An aspartate on a loop, directly after a proline, was the most distinctive residue of this site on an ABM domain-containing protein from Rhodobacterales. It placed a negative charge beside a surface rich in methionine and alanine. The binder was an antibody Fv, numbered here sequentially along each chain. All structures and outcomes were computational predictions, and none was tested experimentally.

Target: MSKHVAEIVTFKLADGVSPADFTALMQRTEGFVRAQDGFVTRQLSQSEDGSWTDYVVWKDMATAQKVAQEFMQQDFTPEVMAAIAPDSASMRHEEVLWQMAP

Starting design: VH: EVQLQQSGAELVKPGASVKISCKASGYTFTNYVMNWVKQSRGKSLEWIGYINPVEDITNYNQRFKGKATLTVDKSSSTAYIQLNSLTSEDSAVYYCARSDFIHVILFQYWGQGTSVTVSS VL: DIVMTQTTSSLSASLGDRVTISCRASQDIRNVLNWYQQKPDGTVKLLLYYASRLQSGVPSRFSGSGSGTDYSLTISNLEPEDIATYYCQQGLSPPTTFGGGTKLEIK

Backbone model:
């Protein structure tokens, strides 16, 4: 079995976008992400310095790549892109070696 | 400071191939996407494709499939475009342009351009 | 492919003028419209994204407007460094495509 992959995206919001409005916007993506046959877990967080993290775990790298391509075609995608400051976003993929839940 | 330094001008014969480099500095190379753009003299810009250096994922404009091949060398933070079977239609300035992976076709930083002239 | 049209290929204006450059898409692009400036020496930079949002470091005399298929770039108080060719780009539908460019010259 392929190991789970964490997809870790960090970014800043575009000027004039409030945390509450951005959170509501990203919640519009829930149905799309939940429907993916490889979705494991997701959390969206903000640090004290105003940086945001969208942390998603997928069952494998192929799933992460497929979802990234399909995400580009969704109704919410232009608004998500507009809400994120250009040149602020970075992404990495990491192998999940251990995971714990209550 | 983000910099994209491209290799120098090329004068090539029809039917040949050319490989243009784009050396990146001032950022973590594998955290961003590299695009390539063609500009024929006095003409608009045409998007060729992009490469994600982490996953080696390429996405090409259909118009350039078979013409262009995008690669990277992570150890030297360098992106490449290879152009094959050159004709006079390939004479242009070629730019590398960096985007983030959220805004994969929003070109925040550009190289200086590399002129390719295909002489008949 | 979505065709981007800049009907004005060249225009001349005086320093201090207000200049508007138009861009039309062959179909609704939902404000996924970017503007680039190419200086005479070939250097290119991003000016605006998502139709009207100003890129960091770009002077506020640049602004963008429009929706649907019709968009424009406005330069208020034209300065000598604004001599350039301006390109619009749609990012909604692959492949991303550019307008033909509008060359701005100062009298």
């Amino acid at each position: 079995m392929s190991k789970h992959v964490a997809e870790i995206v960090t970014f800043k919001l575009a000027d004039g976008v409030s945390p509450a409005d951005f959170t509501a916007l990203m919640q519009r993506t829930e149905g799309f992400v939940r429907a993916q046959d490889g979705f494991v877990t997701r959390q969206l967080s903000q640090s004290e310095d105003g940086s945001w993290t969208d942390y998603v775990v997928w069952k494998d790298m192929a799933t992460a790549q497929k979802v990234a391509q399909e995400f580009m075609q969704q109704d919410f995608t232009p608004e998500v892109m507009a809400a994120i400051a250009p040149d602020s976003a970075s992404m990495r993929h990491e192998e999940v070696l251990w995971q714990m839940a209550p | 400071e983000v910099q994209l330094q491209q290799s120098g001008a090329e004068l090539v014969k029809p039917g040949a191939s050319v490989k243009i480099s784009c050396k990146a500095s001032g950022y973590t190379f594998t955290n961003y996407v590299m695009n390539w753009v063609k500009q024929s003299r006095g003409k608009s810009l045409e998007w060729i494709g992009y490469i994600n250096p982490v996953e080696d994922i390429t996405n090409y404009n259909q118009r350039f499939k078979g013409k262009a091949t995008l690669t990277v060398d992570k150890s030297s933070s360098t992106a490449y475009i290879q152009l094959n079977s050159l004709t006079s239609e390939d004479s242009a300035v070629y730019y590398c342009a960096r985007s983030d992976f959220i805004h994969v076709i929003l070109f925040q930083y550009w190289g200086q351009g590399t002129s390719v002239t295909v002489s008949s | 492919d979505i065709v981007m049209t800049q009907t004005t290929s060249s225009l001349s204006a005086s320093l201090g003028d207000r200049v508007t450059i138009s861009c039309r898409a062959s179909q609704d692009i939902r404000n996924v419209l970017n503007w680039y400036q190419q200086k005479p020496d070939g250097t290119v930079k991003l000016l605006l994204y998502y139709a009207s949002r100003l890129q960091s470091g770009v002077p506020s005399r640049f602004s963008g407007s429009g929706s649907g298929t019709d968009y424009s770039l406005t330069i208020s108080n034209l300065e000598p460094e604004d001599i350039a060719t301006y390109y619009c780009q749609q990012g909604l539908s692959p492949p991303t495509t550019f307008g033909g460019g509008t060359k701005l010259e100062i009298k």

In the starting model, heavy-chain Arg98 formed a salt bridge with that aspartate, target Asp87. Heavy-chain Phe101, Ile102 and His103, in CDR-H3, covered a patch including target Val9, Met81, Ile84 and Met91, while the light chain rested on target Pro78, Ala82 and Pro86.

## Trial 1: Heavy-chain 104

Changing heavy-chain Val104 to Pro strengthened predicted binding, and the variant became the current lead. Valine had only grazed target Met72, whereas proline settled against it. Nearer target Asp87, heavy-chain Tyr32 gained a hydrogen bond and heavy-chain Tyr109 lost its packing. Proline restricts the backbone and may have held CDR-H3 in a shape that presented its nonpolar ring to the methionine.

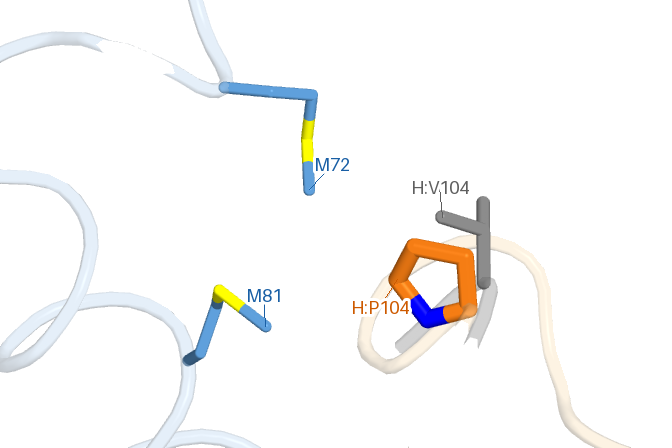
Heavy-chain Val104 to Pro beside target Met72 and Met81, with the old side chain gray, the new one orange and target residues blue. In every panel, a dashed line is a polar contact in that particular model; the text goes by what most predictions agree on, which may be fewer bonds.

## Trial 2: Light-chain 49

The framework edit of light-chain Tyr49 to Ile left predicted binding about the same and was not kept. Both side chains lay against target Pro86, although light-chain Val32 lost its contact with target Pro78. Nonpolar contact with Pro86 apparently did not require an aromatic ring.

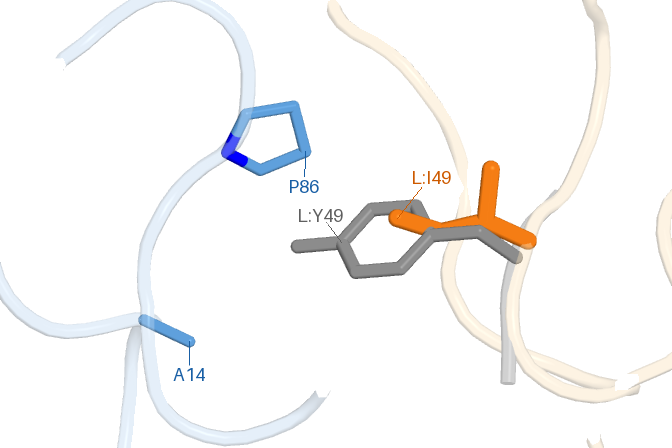
Light-chain Tyr49 to Ile near target Ala14 and Pro86.

## Trial 3: Heavy-chain 104

With heavy-chain Pro104 changed to Arg, predicted binding was weaker, so proline stayed. Arginine gave up target Met72 and found no stable partner, and heavy-chain Tyr32 lost its hydrogen bond to target Asp87. A flexible, charged side chain probably suited the methionine less well than a compact ring.

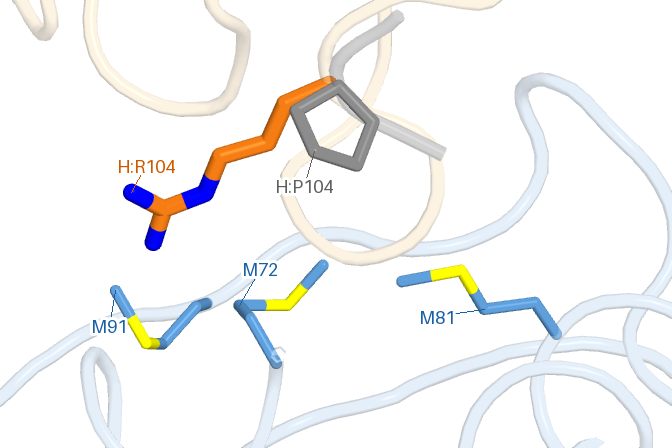
Heavy-chain Pro104 to Arg with target Met72, Met81 and Met91.

## Trial 4: Heavy-chain 103

Editing heavy-chain His103 to Leu made predicted binding far weaker, and histidine was retained. It had lain against target Met81 and Ile84 and hydrogen-bonded to the backbone of both. The variant could not be placed reliably on the target, so its contacts were unknown. A plausible cause was that leucine's side chain cannot form hydrogen bonds.

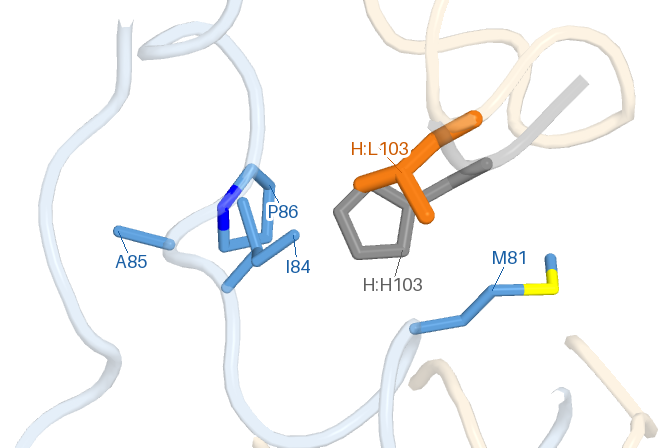
Heavy-chain His103 to Leu with target Met81, Ile84, Ala85 and Pro86.

## Trial 5: Heavy-chain 55

In CDR-H2, heavy-chain Glu55 to Leu gave stronger predicted binding and was carried forward. Glutamate had only brushed target Met61 and Gln65 in the current lead. Leucine nestled against target Met91 and His93, and its backbone hydrogen-bonded to target Gln65. Heavy-chain Asn31 also gained hydrogen bonds to the backbone of target Ala89 and Met91. Replacing a charge with a hydrophobic group seemed to seat the heavy chain better along this strand.

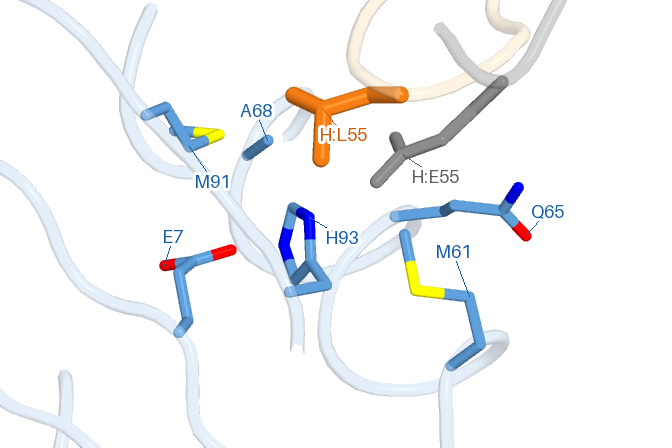
Heavy-chain Glu55 to Leu near target Met61, Gln65, Met91 and His93, with the old binder laid onto the new pose.

## Trial 6: Light-chain 96

Light-chain Thr96 to Ser made no appreciable difference to predicted binding, and the current lead stood. Neither residue at this CDR-L3 position made lasting contact with the target, which probably explained why losing a methyl group mattered little.

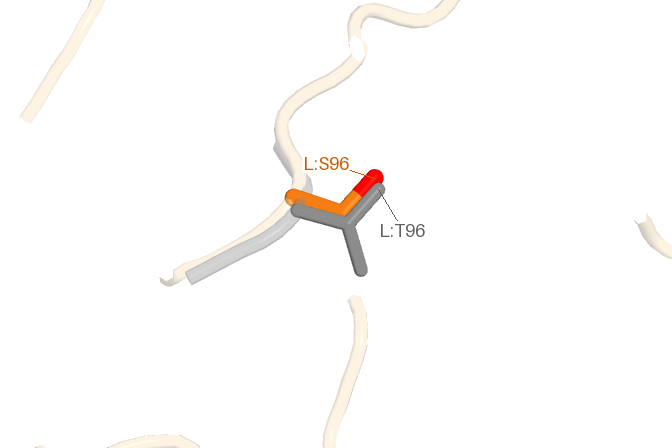
Light-chain Thr96 to Ser, with no target residue close enough to be drawn.

## Trial 7: Heavy-chain 102

Heavy-chain Ile102 to Tyr weakened predicted binding and was dropped. Tyrosine kept isoleucine's contacts with target Ile84 and Ala89 and also reached target Val9, Phe11 and Val80. However, heavy-chain Asn31 lost its hydrogen bonds to the target backbone, and heavy-chain Tyr32 its bond to target Asp87. Fitting a bulky ring with a polar tip into this hydrophobic patch may have cost more than the extra contact returned.

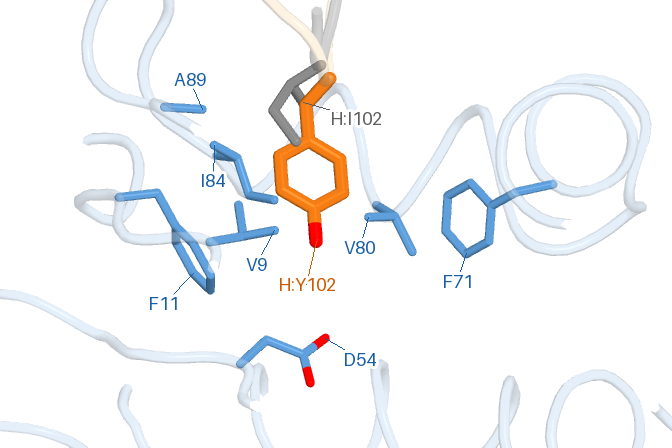
Heavy-chain Ile102 to Tyr among target Val9, Phe11, Val80, Ile84 and Ala89.

## Trial 8: Heavy-chain 102

When heavy-chain Ile102 was changed to Glu, predicted binding was weaker, and isoleucine remained. Glutamate still touched target Ile84 and Ala89, but heavy-chain Asn31 again lost its bonds to the target backbone. The carboxylate likely paid a penalty for shedding water among nonpolar neighbours.

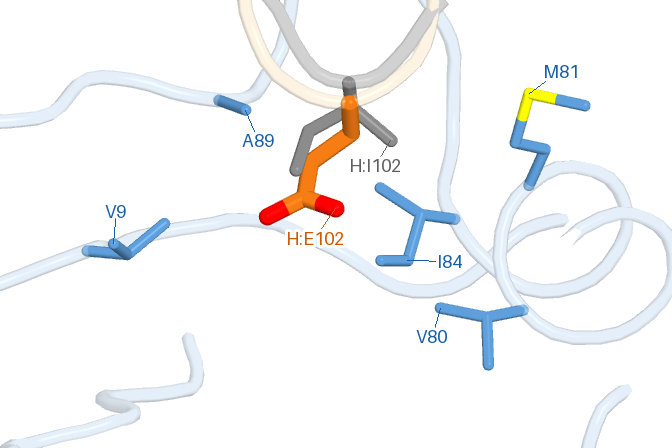
Heavy-chain Ile102 to Glu among target Val9, Met81, Ile84 and Ala89.

## Trial 9: Heavy-chain 101

Changing heavy-chain Phe101 to Tyr produced weaker predicted binding, leaving the current lead in place. Phenylalanine had spanned target Val9, Ala89, Ser90 and Met91, of which tyrosine kept only Met91. Hydrogen bonds from heavy-chain Asn31 and Tyr32 also disappeared. The added hydroxyl probably lacked room or a partner and displaced the ring.

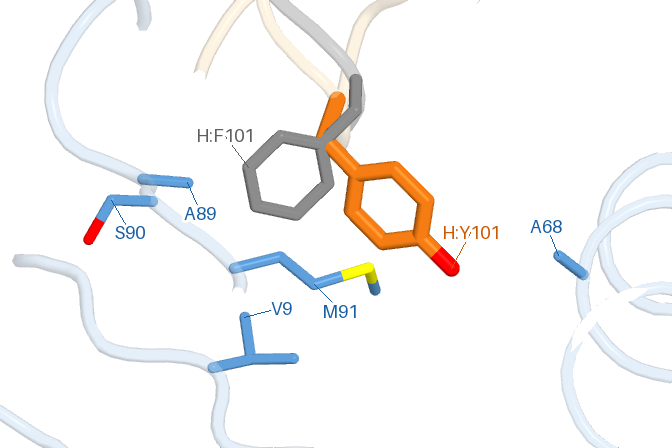
Heavy-chain Phe101 to Tyr with target Val9, Ala89, Ser90 and Met91.

## Trial 10: Heavy-chain 54 and 55

Together, heavy-chain Val54 to Phe and Leu55 to Thr left predicted binding far weaker, and neither was kept. Both original residues had rested on target Met91. Phenylalanine merely skimmed target Met61 and His93, threonine hardly reached target Gln65, and heavy-chain Asn31 lost its contacts with target Ala89, Ser90 and Met91. Lost packing around Met91 was a likely cause, though the effects of the edits could not be separated.

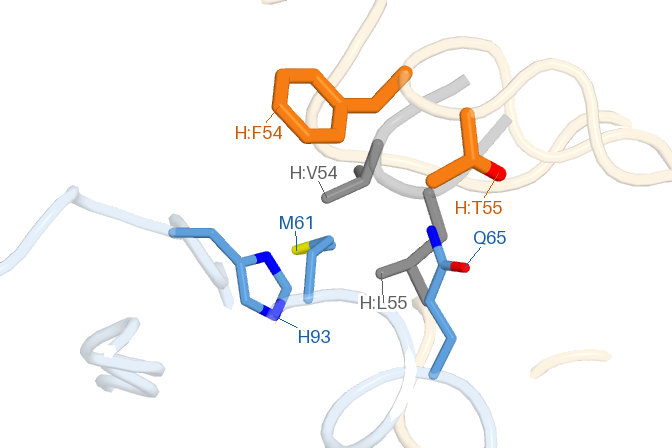
Heavy-chain Val54 to Phe and Leu55 to Thr near target Met61, Gln65 and His93, with the old binder laid onto the new pose.

## Trial 11: Heavy-chain 57 and 58

After heavy-chain Ile57 to Asn and Thr58 to His, predicted binding was essentially unchanged, and the pair was set aside. Isoleucine had leaned on target Gln65 and Gln69, while asparagine only grazed Gln69. Histidine lost threonine's faint contact with that residue. This edge may have contributed little, or a new contact between heavy-chain Leu55 and target Ala68 may have compensated.

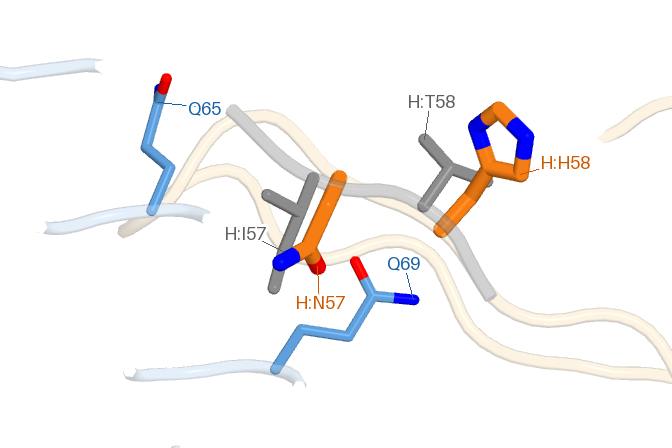
Heavy-chain Ile57 to Asn and Thr58 to His beside target Gln65 and Gln69.

## Trial 12: Heavy-chain 102

Heavy-chain Ile102 to Val held predicted binding about level and did not replace the current lead. Valine kept the contact with target Ile84 but lost that with target Ala89. Set beside tyrosine and glutamate, it suggested that modest size and nonpolar character mattered more here than reach.

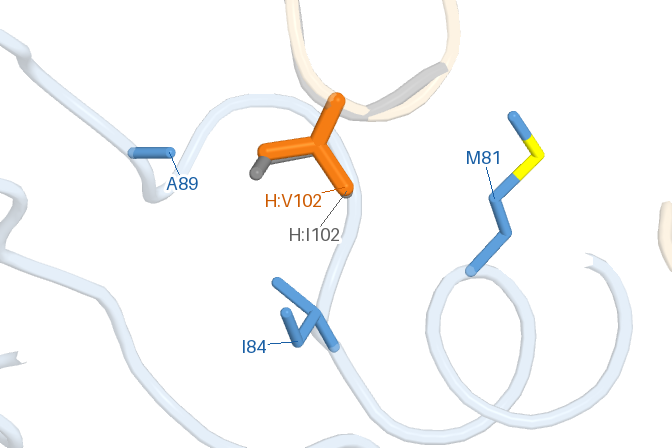
Heavy-chain Ile102 to Val with target Met81, Ile84 and Ala89.

## Trial 13: Heavy-chain 31 and 32

The CDR-H1 edits of heavy-chain Asn31 to Tyr and Tyr32 to Phe gave much weaker predicted binding and were discarded. The new tyrosine touched target Ser90 and Arg92 but lacked asparagine's hydrogen bonds to the backbone of target Ala89 and Met91. Phenylalanine, having no hydroxyl, lost the bond to target Asp87 and most of the packing there. These polar losses plausibly mattered, but neither edit was tested alone.

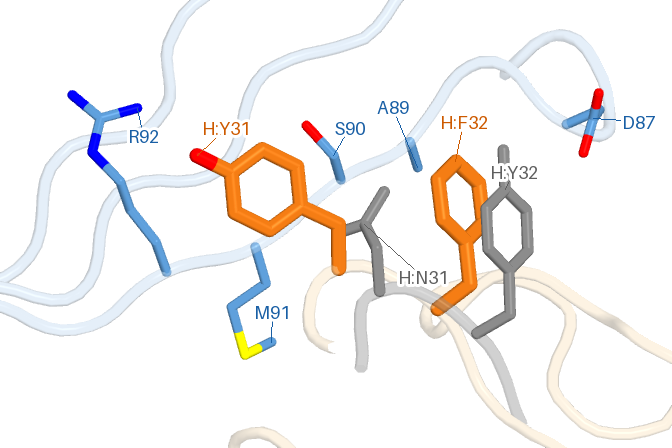
Heavy-chain Asn31 to Tyr and Tyr32 to Phe with target Asp87, Ala89, Ser90, Met91 and Arg92.

## Trial 14: Heavy-chain 31

With heavy-chain Asn31 changed to Gln, predicted binding was comparable, and asparagine stayed. Glutamine retained the contact with target Ser90 and the hydrogen bond to the backbone of target Met91, losing the one to target Ala89. A longer amide apparently did enough of the same job.

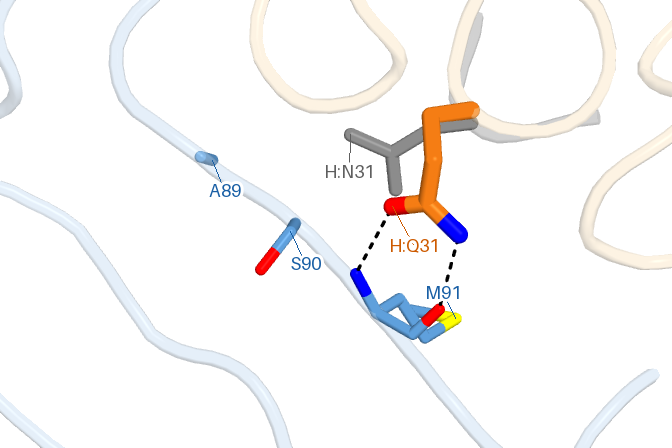
Heavy-chain Asn31 to Gln beside target Ala89, Ser90 and Met91.

## Trial 15: Heavy-chain 105 and 108

Combining heavy-chain Ile105 to Leu with Gln108 to Arg made predicted binding stronger, and both entered the current lead. Leucine lightly touched target Met72, where isoleucine had made no stable contact. Glutamine had only skirted target Pro86 and Asp87, whereas arginine lay against both and formed a salt bridge with Asp87. Meanwhile, heavy-chain Tyr32 lost its hydrogen bond to that aspartate, and the like charge of heavy-chain Asp100 sat close to it. The salt bridge may have outweighed these costs, but no variant isolated either edit.

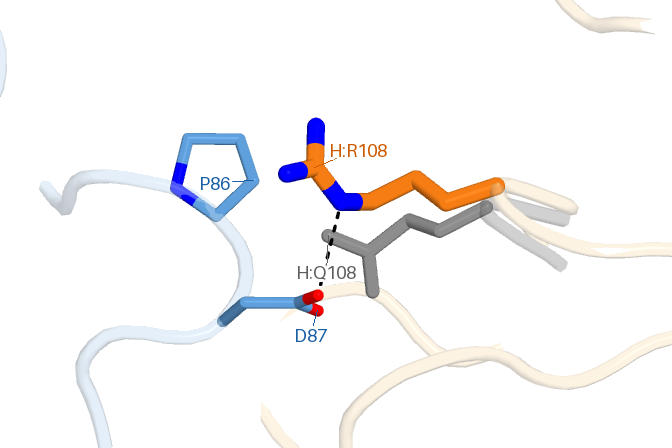
Heavy-chain Gln108 to Arg with target Pro86 and Asp87.

## The final design

The best design came from trial 15 and carried heavy-chain Glu55 to Leu, Val104 to Pro, Ile105 to Leu and Gln108 to Arg. Its predicted binding was far stronger than that of the starting design, and its interface was modelled with confidence.

Final design: VH: EVQLQQSGAELVKPGASVKISCKASGYTFTNYVMNWVKQSRGKSLEWIGYINPVLDITNYNQRFKGKATLTVDKSSSTAYIQLNSLTSEDSAVYYCARSDFIHPLLFRYWGQGTSVTVSS VL: DIVMTQTTSSLSASLGDRVTISCRASQDIRNVLNWYQQKPDGTVKLLLYYASRLQSGVPSRFSGSGSGTDYSLTISNLEPEDIATYYCQQGLSPPTTFGGGTKLEIK

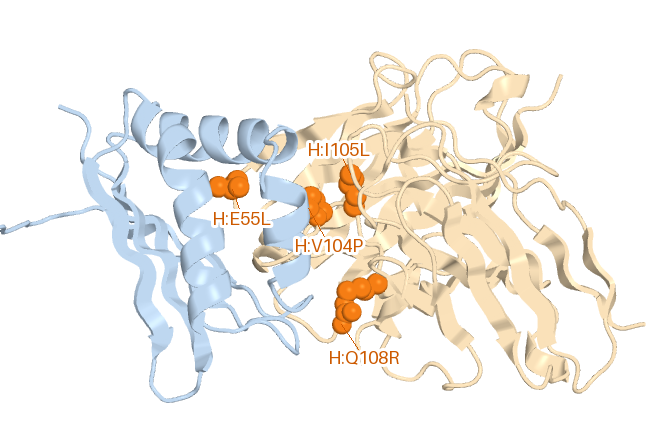
The whole final complex, with the target pale blue, the binder pale orange and side chains that differ from the start as orange spheres.

## What the target wanted

The predictions favored a closely fitted CDR-H3 core: heavy-chain Phe101 across target Val9 and Met91, a modest aliphatic residue at heavy-chain 102, heavy-chain His103 bonding to the target backbone, and heavy-chain Pro104 against target Met72. Around that core, they favored hydrophobic heavy-chain Val54 and Leu55 on target Met91 and an amide at heavy-chain 31. Target Asp87 was best met by the positive charges of heavy-chain Arg98 and Arg108, although the latter was tested only alongside heavy-chain Leu105.

The predictions argued against glutamate at heavy-chain 55 or 102, tyrosine at 101 or 102, leucine at 103 and arginine at 104. They also disfavored paired edits that removed the CDR-H1 hydrogen bonds or the CDR-H2 packing on target Met91. Touching more of the target was not enough, and the favored designs matched nonpolar surfaces while keeping hydrogen bonds to its backbone.